A methionine on a helix of the target, a bacterial response regulator receiver protein, lies in the middle of the surface covered by the starting nanobody. Nothing here rests on a binding measurement: every structure and every outcome is computed.

Target sequence: MDNSQGKILIVEDELIIAKSLARQLEKFMYEVVGIVSTGEKALAKIESDPPDLVLMDIVIAGEMDGIETAQKIQERFQIPVIYLTAYSDEETLKRVQESGSYGYILKPYKQREVHAAIMMALSRDQTFIHPEETE

Starting nanobody: QVQLQESGGGLVEAGGSLRLSCLGSGLTFSLYILGWFRQAPGKEREFVASISARRGSTNYADSVKGRFTISRDNAKNTVYLQMSSLKPEDTAVYYCAGLRSGYALVWGQGTQVTVSS

Computed backbone of the complex, before any changes:
Amino acid sequence: MDNSQGKILIVEDELIIAKSLARQLEKFMYEVVGIVSTGEKALAKIESDPPDLVLMDIVIAGEMDGIETAQKIQERFQIPVIYLTAYSDEETLKRVQESGSYGYILKPYKQREVHAAIMMALSRDQTFIHPEETE
Amino acid sequence: QVQLQESGGGLVEAGGSLRLSCLGSGLTFSLYILGWFRQAPGKEREFVASISARRGSTNYADSVKGRFTISRDNAKNTVYLQMSSLKPEDTAVYYCAGLRSGYALVWGQGTQVTVSS
């Protein structure tokens, strides 16, 4: 019986980190639909098996970084993105704010913080919020 | 930045009611998705309720549907959890949380709710 709290895509190029996160999410009854390492693979996965939410590392493999990828995801699919980031420098956070994400969590993170952010983001309004409306 | 502080917890008999408040300090409180979580001794912190920033859409854990109501008053920078028909299993520390585009998840310090039989 599938009692999933939602379908989650993980975009992270460090496989050990990604697999650990997937196990933690499964303990909270989420379904992890995939782990991908590039923005291009993330977009393809979303088209084939759309998740309810994406967890996105800012630094990923491939041509696009996580912020560019998240912008495309939200524009094309209206799926919420929450960043997982090791950095909180002003320049990176400014780009995050302009991307229209549903927030971020600093690494290292606790399982409950990721779970809480997902549950709150899944209560989103059904109308997409444009990035320019953050202030 | 929003800082969150809960109040209104206490001891109540089963079947009773309480209203929790969470006061935010910050000029942009209205841009936050707000929520309540709770943690009973020895258990993981669990989701209780959330309310969206724009349209006030709400979401509730199955265990509290029909008994708890989340609401917000942006003019007072406050989110509420009205709890009724309380049961001993509702005993927990209740935490307020806020989530906003481009900002880290923020937590309050918690308020104790104890439901006696």

That methionine is the target's Met120, and the binder's Ile33, Phe37, Ala97 and Leu99 lie against it. Numbering is sequential along each chain, with no antibody scheme. Every swap is in the binder, and each candidate is compared with the incumbent, the best design so far.

Q: In CDR2, Ser50 hydrogen-bonds to target Ser123. In CDR3, Leu99 rests on target Tyr102, Ala117, Met120 and Ala121. What does S50D/L99P do?

A: Predicted affinity is far lower, and no reliable pose emerges. Proline probably cannot fill leucine's hydrophobic niche, while aspartate may bring charge where it is poorly solvated.

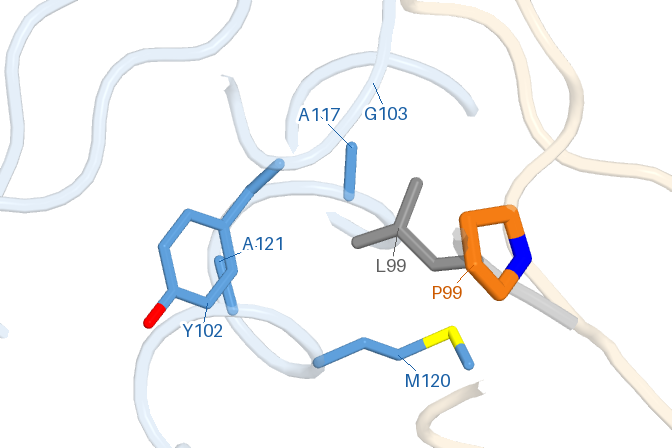
L99P overlaid on the earlier pose near target Tyr102, Met120 and Ala121, with the old side chain gray, the new orange and target residues blue. Only one of the repeated predictions is pictured each time, with dashes for its possible hydrogen bonds; some don't hold up in repeat predictions, and the text doesn't count them.

Q: Leu31 in CDR1 grazes target Glu133 and Glu135, and Ser57 in CDR2 brushes target Ser123 and Asp125. How does L31K/S50D/S57N fare, with Ser50 again replaced?

A: This candidate is a poorer predicted binder. Lys31 finds no lasting partner, Asn57 only skims target Asp125, and the binder's Arg54 leaves target Ile129. Asp50 loses the hydrogen bond to target Ser123, a plausible cause.

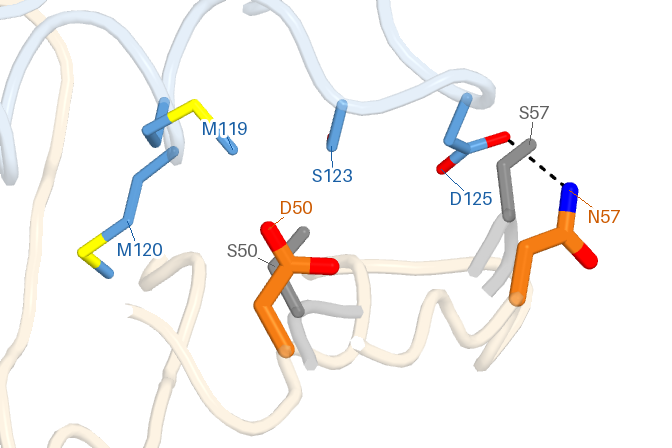
S50D and S57N with target Met119, Met120, Ser123 and Asp125.

Q: Ser52 in CDR2 hydrogen-bonds to target Asp125, and Leu99 covers target Met120 and its neighbors. What follows from S52G/L99Q?

A: The pair is computed to be unfavorable, with no trustworthy pose. Glycine has no hydroxyl to offer, and glutamine's polar amide probably suits the hydrophobic patch poorly.

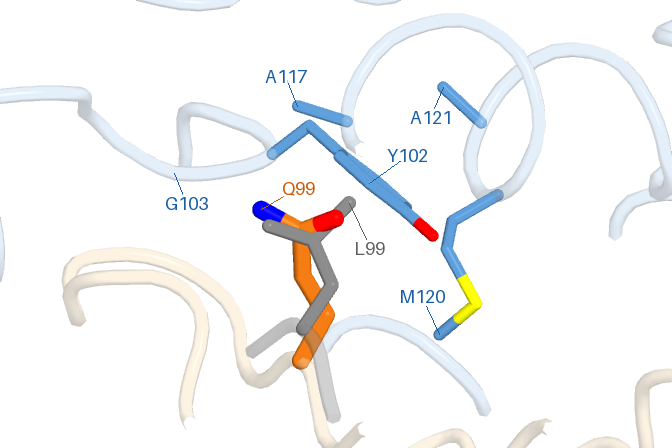
L99Q with target Tyr102, Ala117, Met120 and Ala121.

Q: Gly35 in CDR1 just reaches target Met120, Gly56 in CDR2 just reaches target Asp125, and Leu105 in CDR3 leans on target Glu113. What about G35L/G56I/L105D?

A: The result is a much poorer predicted binder that cannot be placed with confidence. Asp105 would face a like charge, and either glycine site may lack room for a branched side chain.

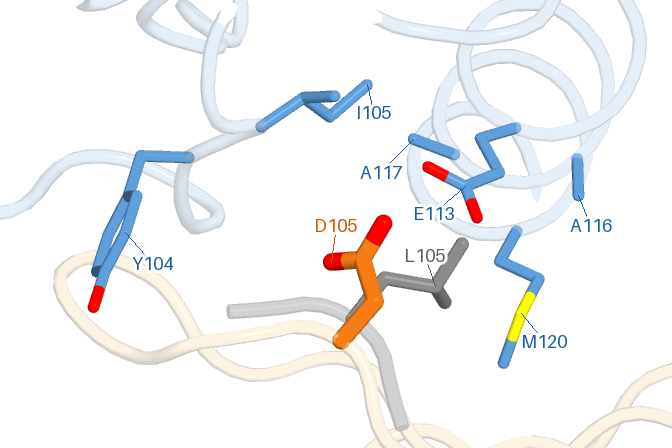
L105D overlaid on the earlier pose, with target Glu113, Ala116 and Met120.

Q: Ala53 and Gly56 in CDR2 lightly touch target Asp125, while Gly102 in CDR3 skims target Val96, Gln97, Ser101, Gly103 and Tyr104. How does A53P/G56P/G102T compare?

A: Predicted affinity is higher, making this the incumbent. Pro53 settles on target Asp125, which Pro56 only grazes; Thr102 meets target Gln97, and Ile33 gains target Arg124. CDR3 gives up packing on target Tyr102 and Tyr104 and a backbone bond to the latter. Proline may stiffen CDR2 usefully, though no swap is isolated.

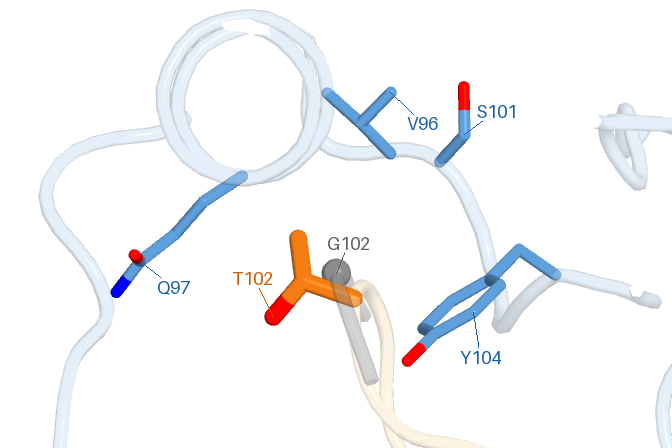
G102T with target Val96, Gln97, Ser101 and Tyr104.

Q: Leu31 now rests on target Glu133, Ser52 bonds to target Asp125 and lies against Arg124, and the binder's Ser101 in CDR3 brushes target Tyr102 and Gly103. What does L31G/S52G/S101F bring?

A: It is computed to be unfavorable. The pose moves, Phe101 meets target Ser101, and neither glycine keeps a partner. The binder's Arg54 and Arg55 lose their backbone bonds to target Asp125, suggesting that Ser52 helps anchor the loop.

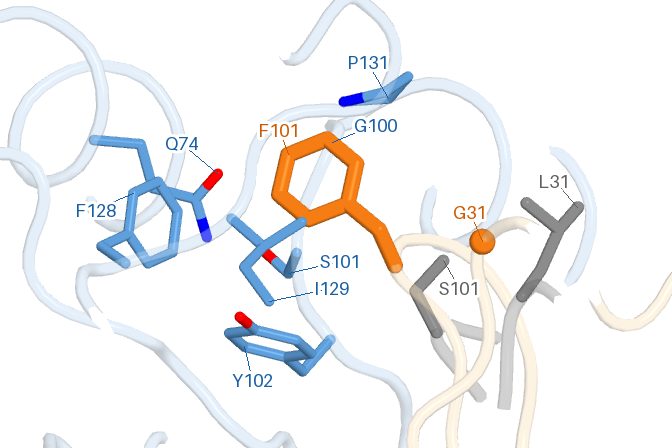
S101F and L31G with target residues including Ser101, Tyr102, Phe128 and Pro131.

Q: Leu27 in CDR1 grazes target Glu135, Ser52 holds target Asp125, and Ala97 in CDR3 sits against target Met120. What happens with L27T/S52T/A97T?

A: Predicted affinity is much lower, and no dependable pose is found. Threonine keeps serine's hydroxyl, but its branching may crowd position 52 or 97.

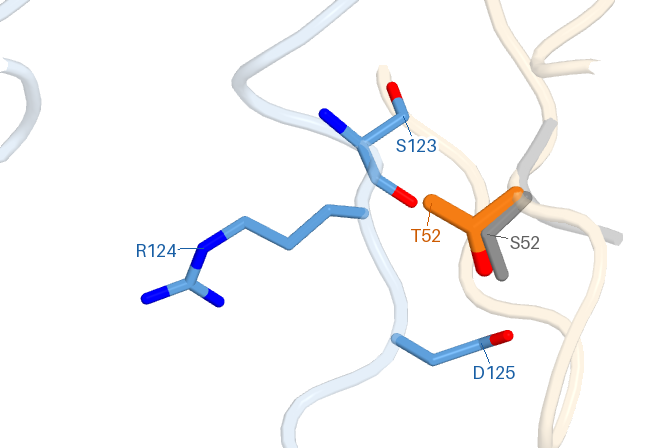
S52T overlaid on the earlier pose, with target Ser123, Arg124 and Asp125.

Q: Pro56 skims target Asp125, Leu99 covers target Met120 and Ala121, and the binder's Ser101 brushes target Tyr102 and Gly103. How does P56T/L99S/S101N do?

A: It is a poorer predicted binder. In a shifted pose, Thr56 gains hydrogen bonds to target Asp125 while Arg55 loses its backbone bond there, and Asn101 remains marginal. Ser99 no longer covers target Ala121, and Ala97 leaves target Met120. The new polar contacts apparently cannot repay the lost packing.

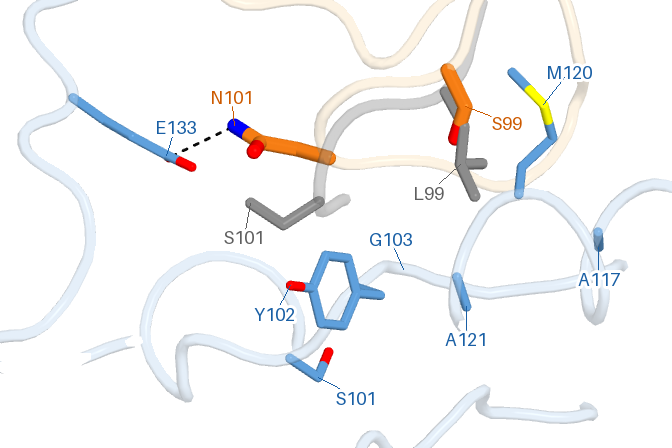
S101N and L99S with target Tyr102, Gly103, Met120 and Ala121.

Q: Ser52 bonds to target Asp125, while Thr58 in CDR2 has no regular partner. What is the effect of S52D/T58E?

A: Predicted affinity is about the same, and the incumbent stays. The binder repositions, bringing Asp52, Arg54 and Leu99 onto target Tyr102, with Glu58 unengaged. Ser50's bond to target Ser123 and Arg54's backbone bond to target Asp125 disappear. Gains and losses seem to cancel.

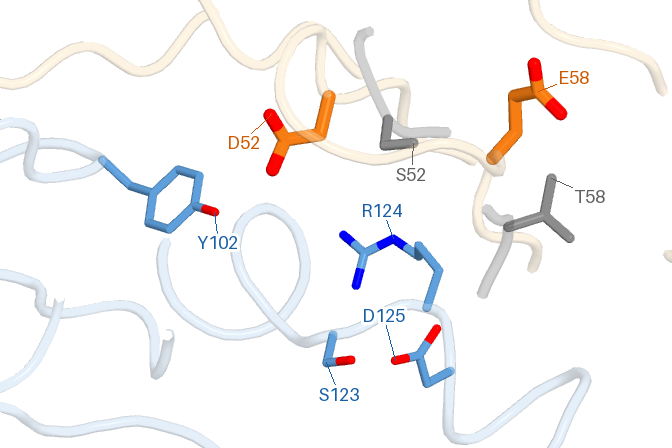
S52D and T58E with target Tyr102, Ser123, Arg124 and Asp125.

Q: In CDR1, Leu31 lies on target Glu133 and Leu34 grazes target Met120; the binder's Ser101 brushes target Tyr102 and Gly103. What comes of L31F/L34M/S101F?

A: The combination is computed to be unfavorable. Phe101 packs against target Tyr102, but Phe31 has no stable contact and Met34 stays peripheral. Ser52, Arg54 and Arg55 all lose hydrogen bonds to target Asp125, which probably outweighs the aromatic contact.

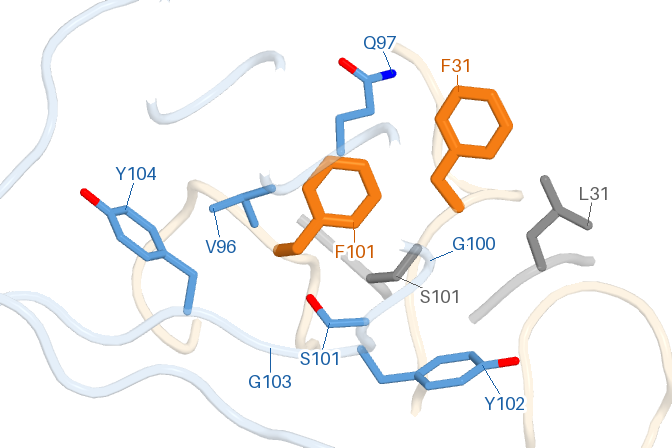
S101F and L31F with target Ser101, Tyr102, Gly103 and Tyr104.

Q: Ser50 bonds to target Ser123, and Pro56 skims target Asp125. How does S50Y/P56W turn out?

A: This is a far poorer predicted binder, lacking a credible pose. Two large rings probably overfill the space between CDR2 and the target.

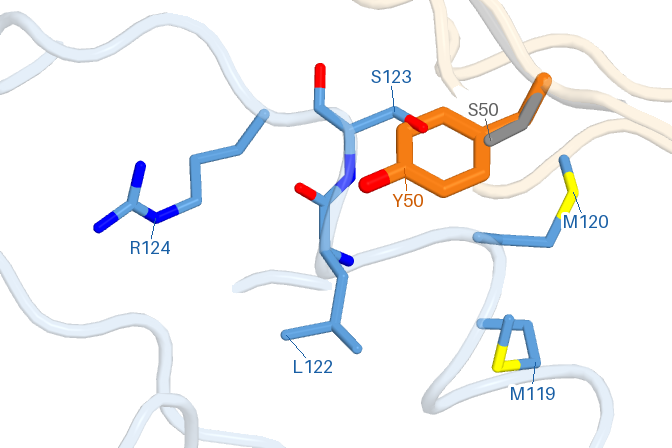
S50Y overlaid on the earlier pose, with target Met119, Met120, Ser123 and Arg124.

Q: Ile51 in CDR2 just touches target Ser123, and Thr102 rests on target Gln97. What does I51V/T102N change?

A: Predicted affinity is far lower. Asn102 lies on target Val96 and Gln97, but the pose shifts, Val51 loses touch, and Ser52 releases target Arg124 and Asp125. Losing that anchor may be the cost, though the contacts do not explain why such modest swaps dislodge it.

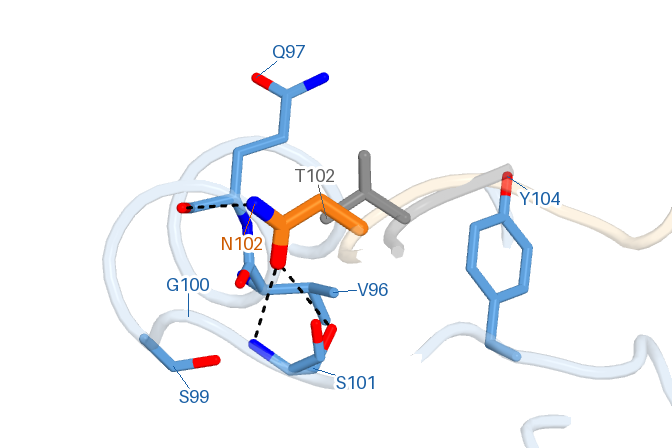
T102N with target Val96, Gln97, Ser101 and Tyr104.

Q: Gly35 grazes target Met120, and Tyr103 in CDR3 has no persistent contact in the incumbent. What about G35Q/Y103S?

A: The swaps are computed to be strongly unfavorable, leaving the pose uncertain. Both larger residues tried at 35 accompany large losses, hinting at tight space, although losing the ring at 103 could also unsettle CDR3.

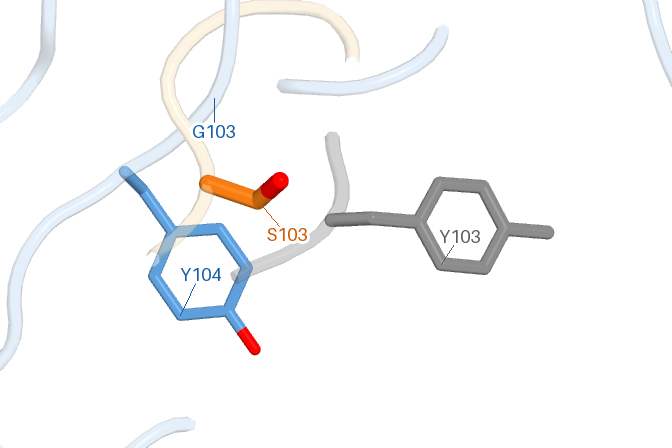
Y103S overlaid on the earlier pose, with target Gly103 and Tyr104.

Q: Thr102 leans on target Gln97, and Ala104 in CDR3 has no steady partner. How does T102G/A104G fare?

A: It is a better predicted binder and becomes the incumbent. The restored Gly102 only skims target Val96, Gln97, Gly103 and Tyr104, and Gly104 stays unengaged. Contacts do not explain the gain; glycine may let CDR3 bend more comfortably.

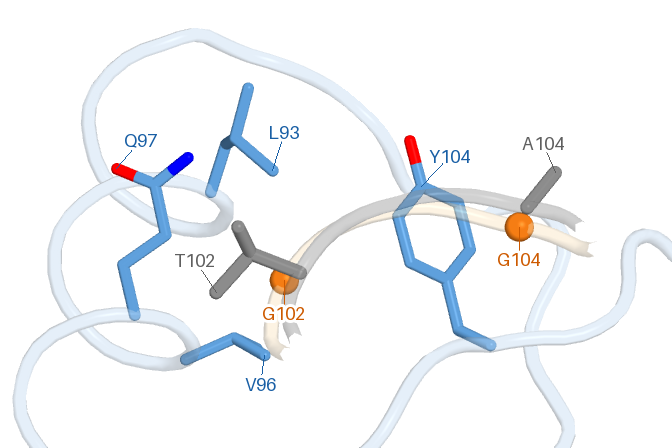
T102G and A104G with target Leu93, Val96, Gln97 and Tyr104.

Q: Leu34 grazes target Met120, and Ser57 brushes target Ser123 and Arg124. The binder's Ser101 now bonds to the backbone of target Ser101 and rests on target Tyr102. What does L34F/S57I/S101L yield?

A: Predicted affinity is lower. Yet Leu101 packs on target Gly100, Ser101 and Tyr102, Ile57 meets target Asp125, and new hydrogen bonds appear elsewhere. Phe34 remains marginal. The contacts leave the loss unexplained, though a bulkier residue at 34, which usually faces a nanobody's core, could strain the fold.

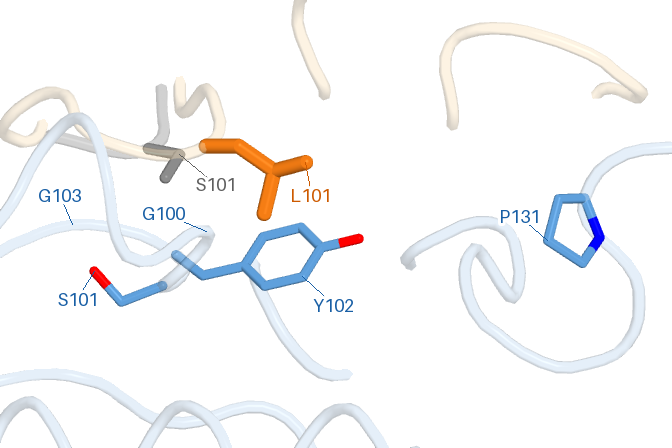
S101L with target Gly100, Ser101, Tyr102 and Pro131.

Q: Pro56 now has no regular contact, the binder's Ser101 engages target Ser101 and Tyr102, and Tyr103 skims target Gln97 and Tyr104. What is the outcome of P56G/S101L/Y103F?

A: The trio is computed to be favorable and is carried forward. Leu101 nestles against target Gly103, Tyr104, Phe128 and Pro131, and Phe103 pairs its backbone with target Ile105. Gly56 grazes target Asp125, on which Arg55 now packs. Hydrophobic burial and strand pairing plausibly help, but Leu101 also appeared in the previous candidate, so its value may depend on its neighbors.

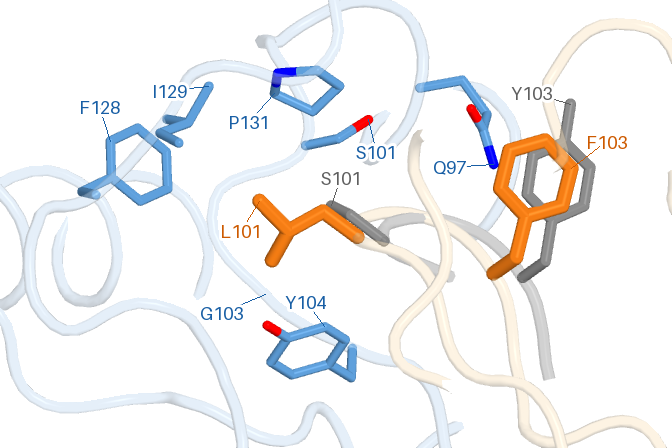
S101L and Y103F with target Tyr104, Ile105's neighbor, and Gly103, Phe128 and Pro131.

Q: Gly56 lightly touches target Asp125, and Ala97 sits against target Met120. How does G56H/A97F compare?

A: Predicted affinity is much lower, with no convincing pose. Phenylalanine probably overfills the space beside the methionine, and histidine may disturb the CDR2 turn.

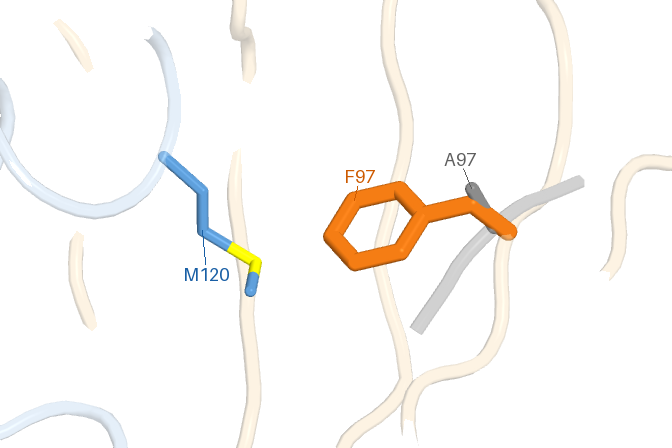
A97F with target Met120.

The best design is therefore the P56G/S101L/Y103F candidate, which differs from the start by A53P/S101L/Y103F/A104G. It is a far better predicted binder than the starting nanobody, with an interface modelled at moderate confidence.

Final nanobody: QVQLQESGGGLVEAGGSLRLSCLGSGLTFSLYILGWFRQAPGKEREFVASISPRRGSTNYADSVKGRFTISRDNAKNTVYLQMSSLKPEDTAVYYCAGLRLGFGLVWGQGTQVTVSS

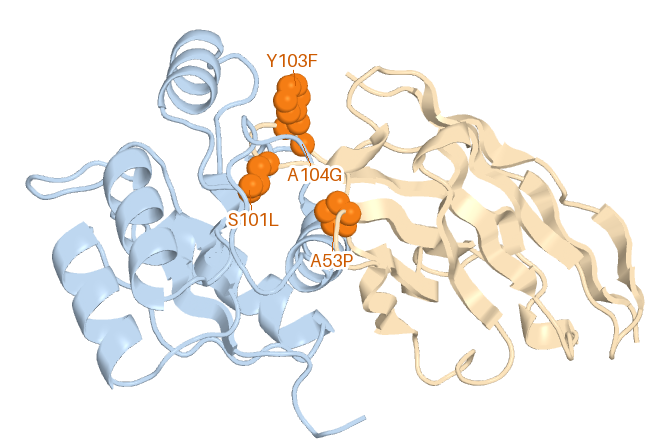
The final complex, target pale blue and binder pale orange, with side chains that differ from the start as orange spheres.

The predictions favor a close hydrophobic fit around target Met120, supplied by the binder's Ile33, Phe37, Leu99, Leu105 and small Ala97, with framework Phe47 and Trp107 covering target Met119 and Ala116. Alongside, they favor compact hydrogen bonding: Ser50 to target Ser123, and Ser52 with the backbone of Arg54 and Arg55 to target Asp125, supported by Pro53. Aspartate at 52 comes out roughly even, but in an altered pose.

In CDR3, the favored arrangement has glycines at 102 and 104, Leu101 against target Tyr104, Phe128 and Pro131, and Phe103 pairing backbones with target Ile105. Since swaps always came in groups, individual roles remain inferences. The predictions argue against bulk at binder positions 35, 50, 56 and 97, polar residues or proline at 99, aspartate at 50 or 105, and changes that loosen CDR2 from target Asp125 without compensation.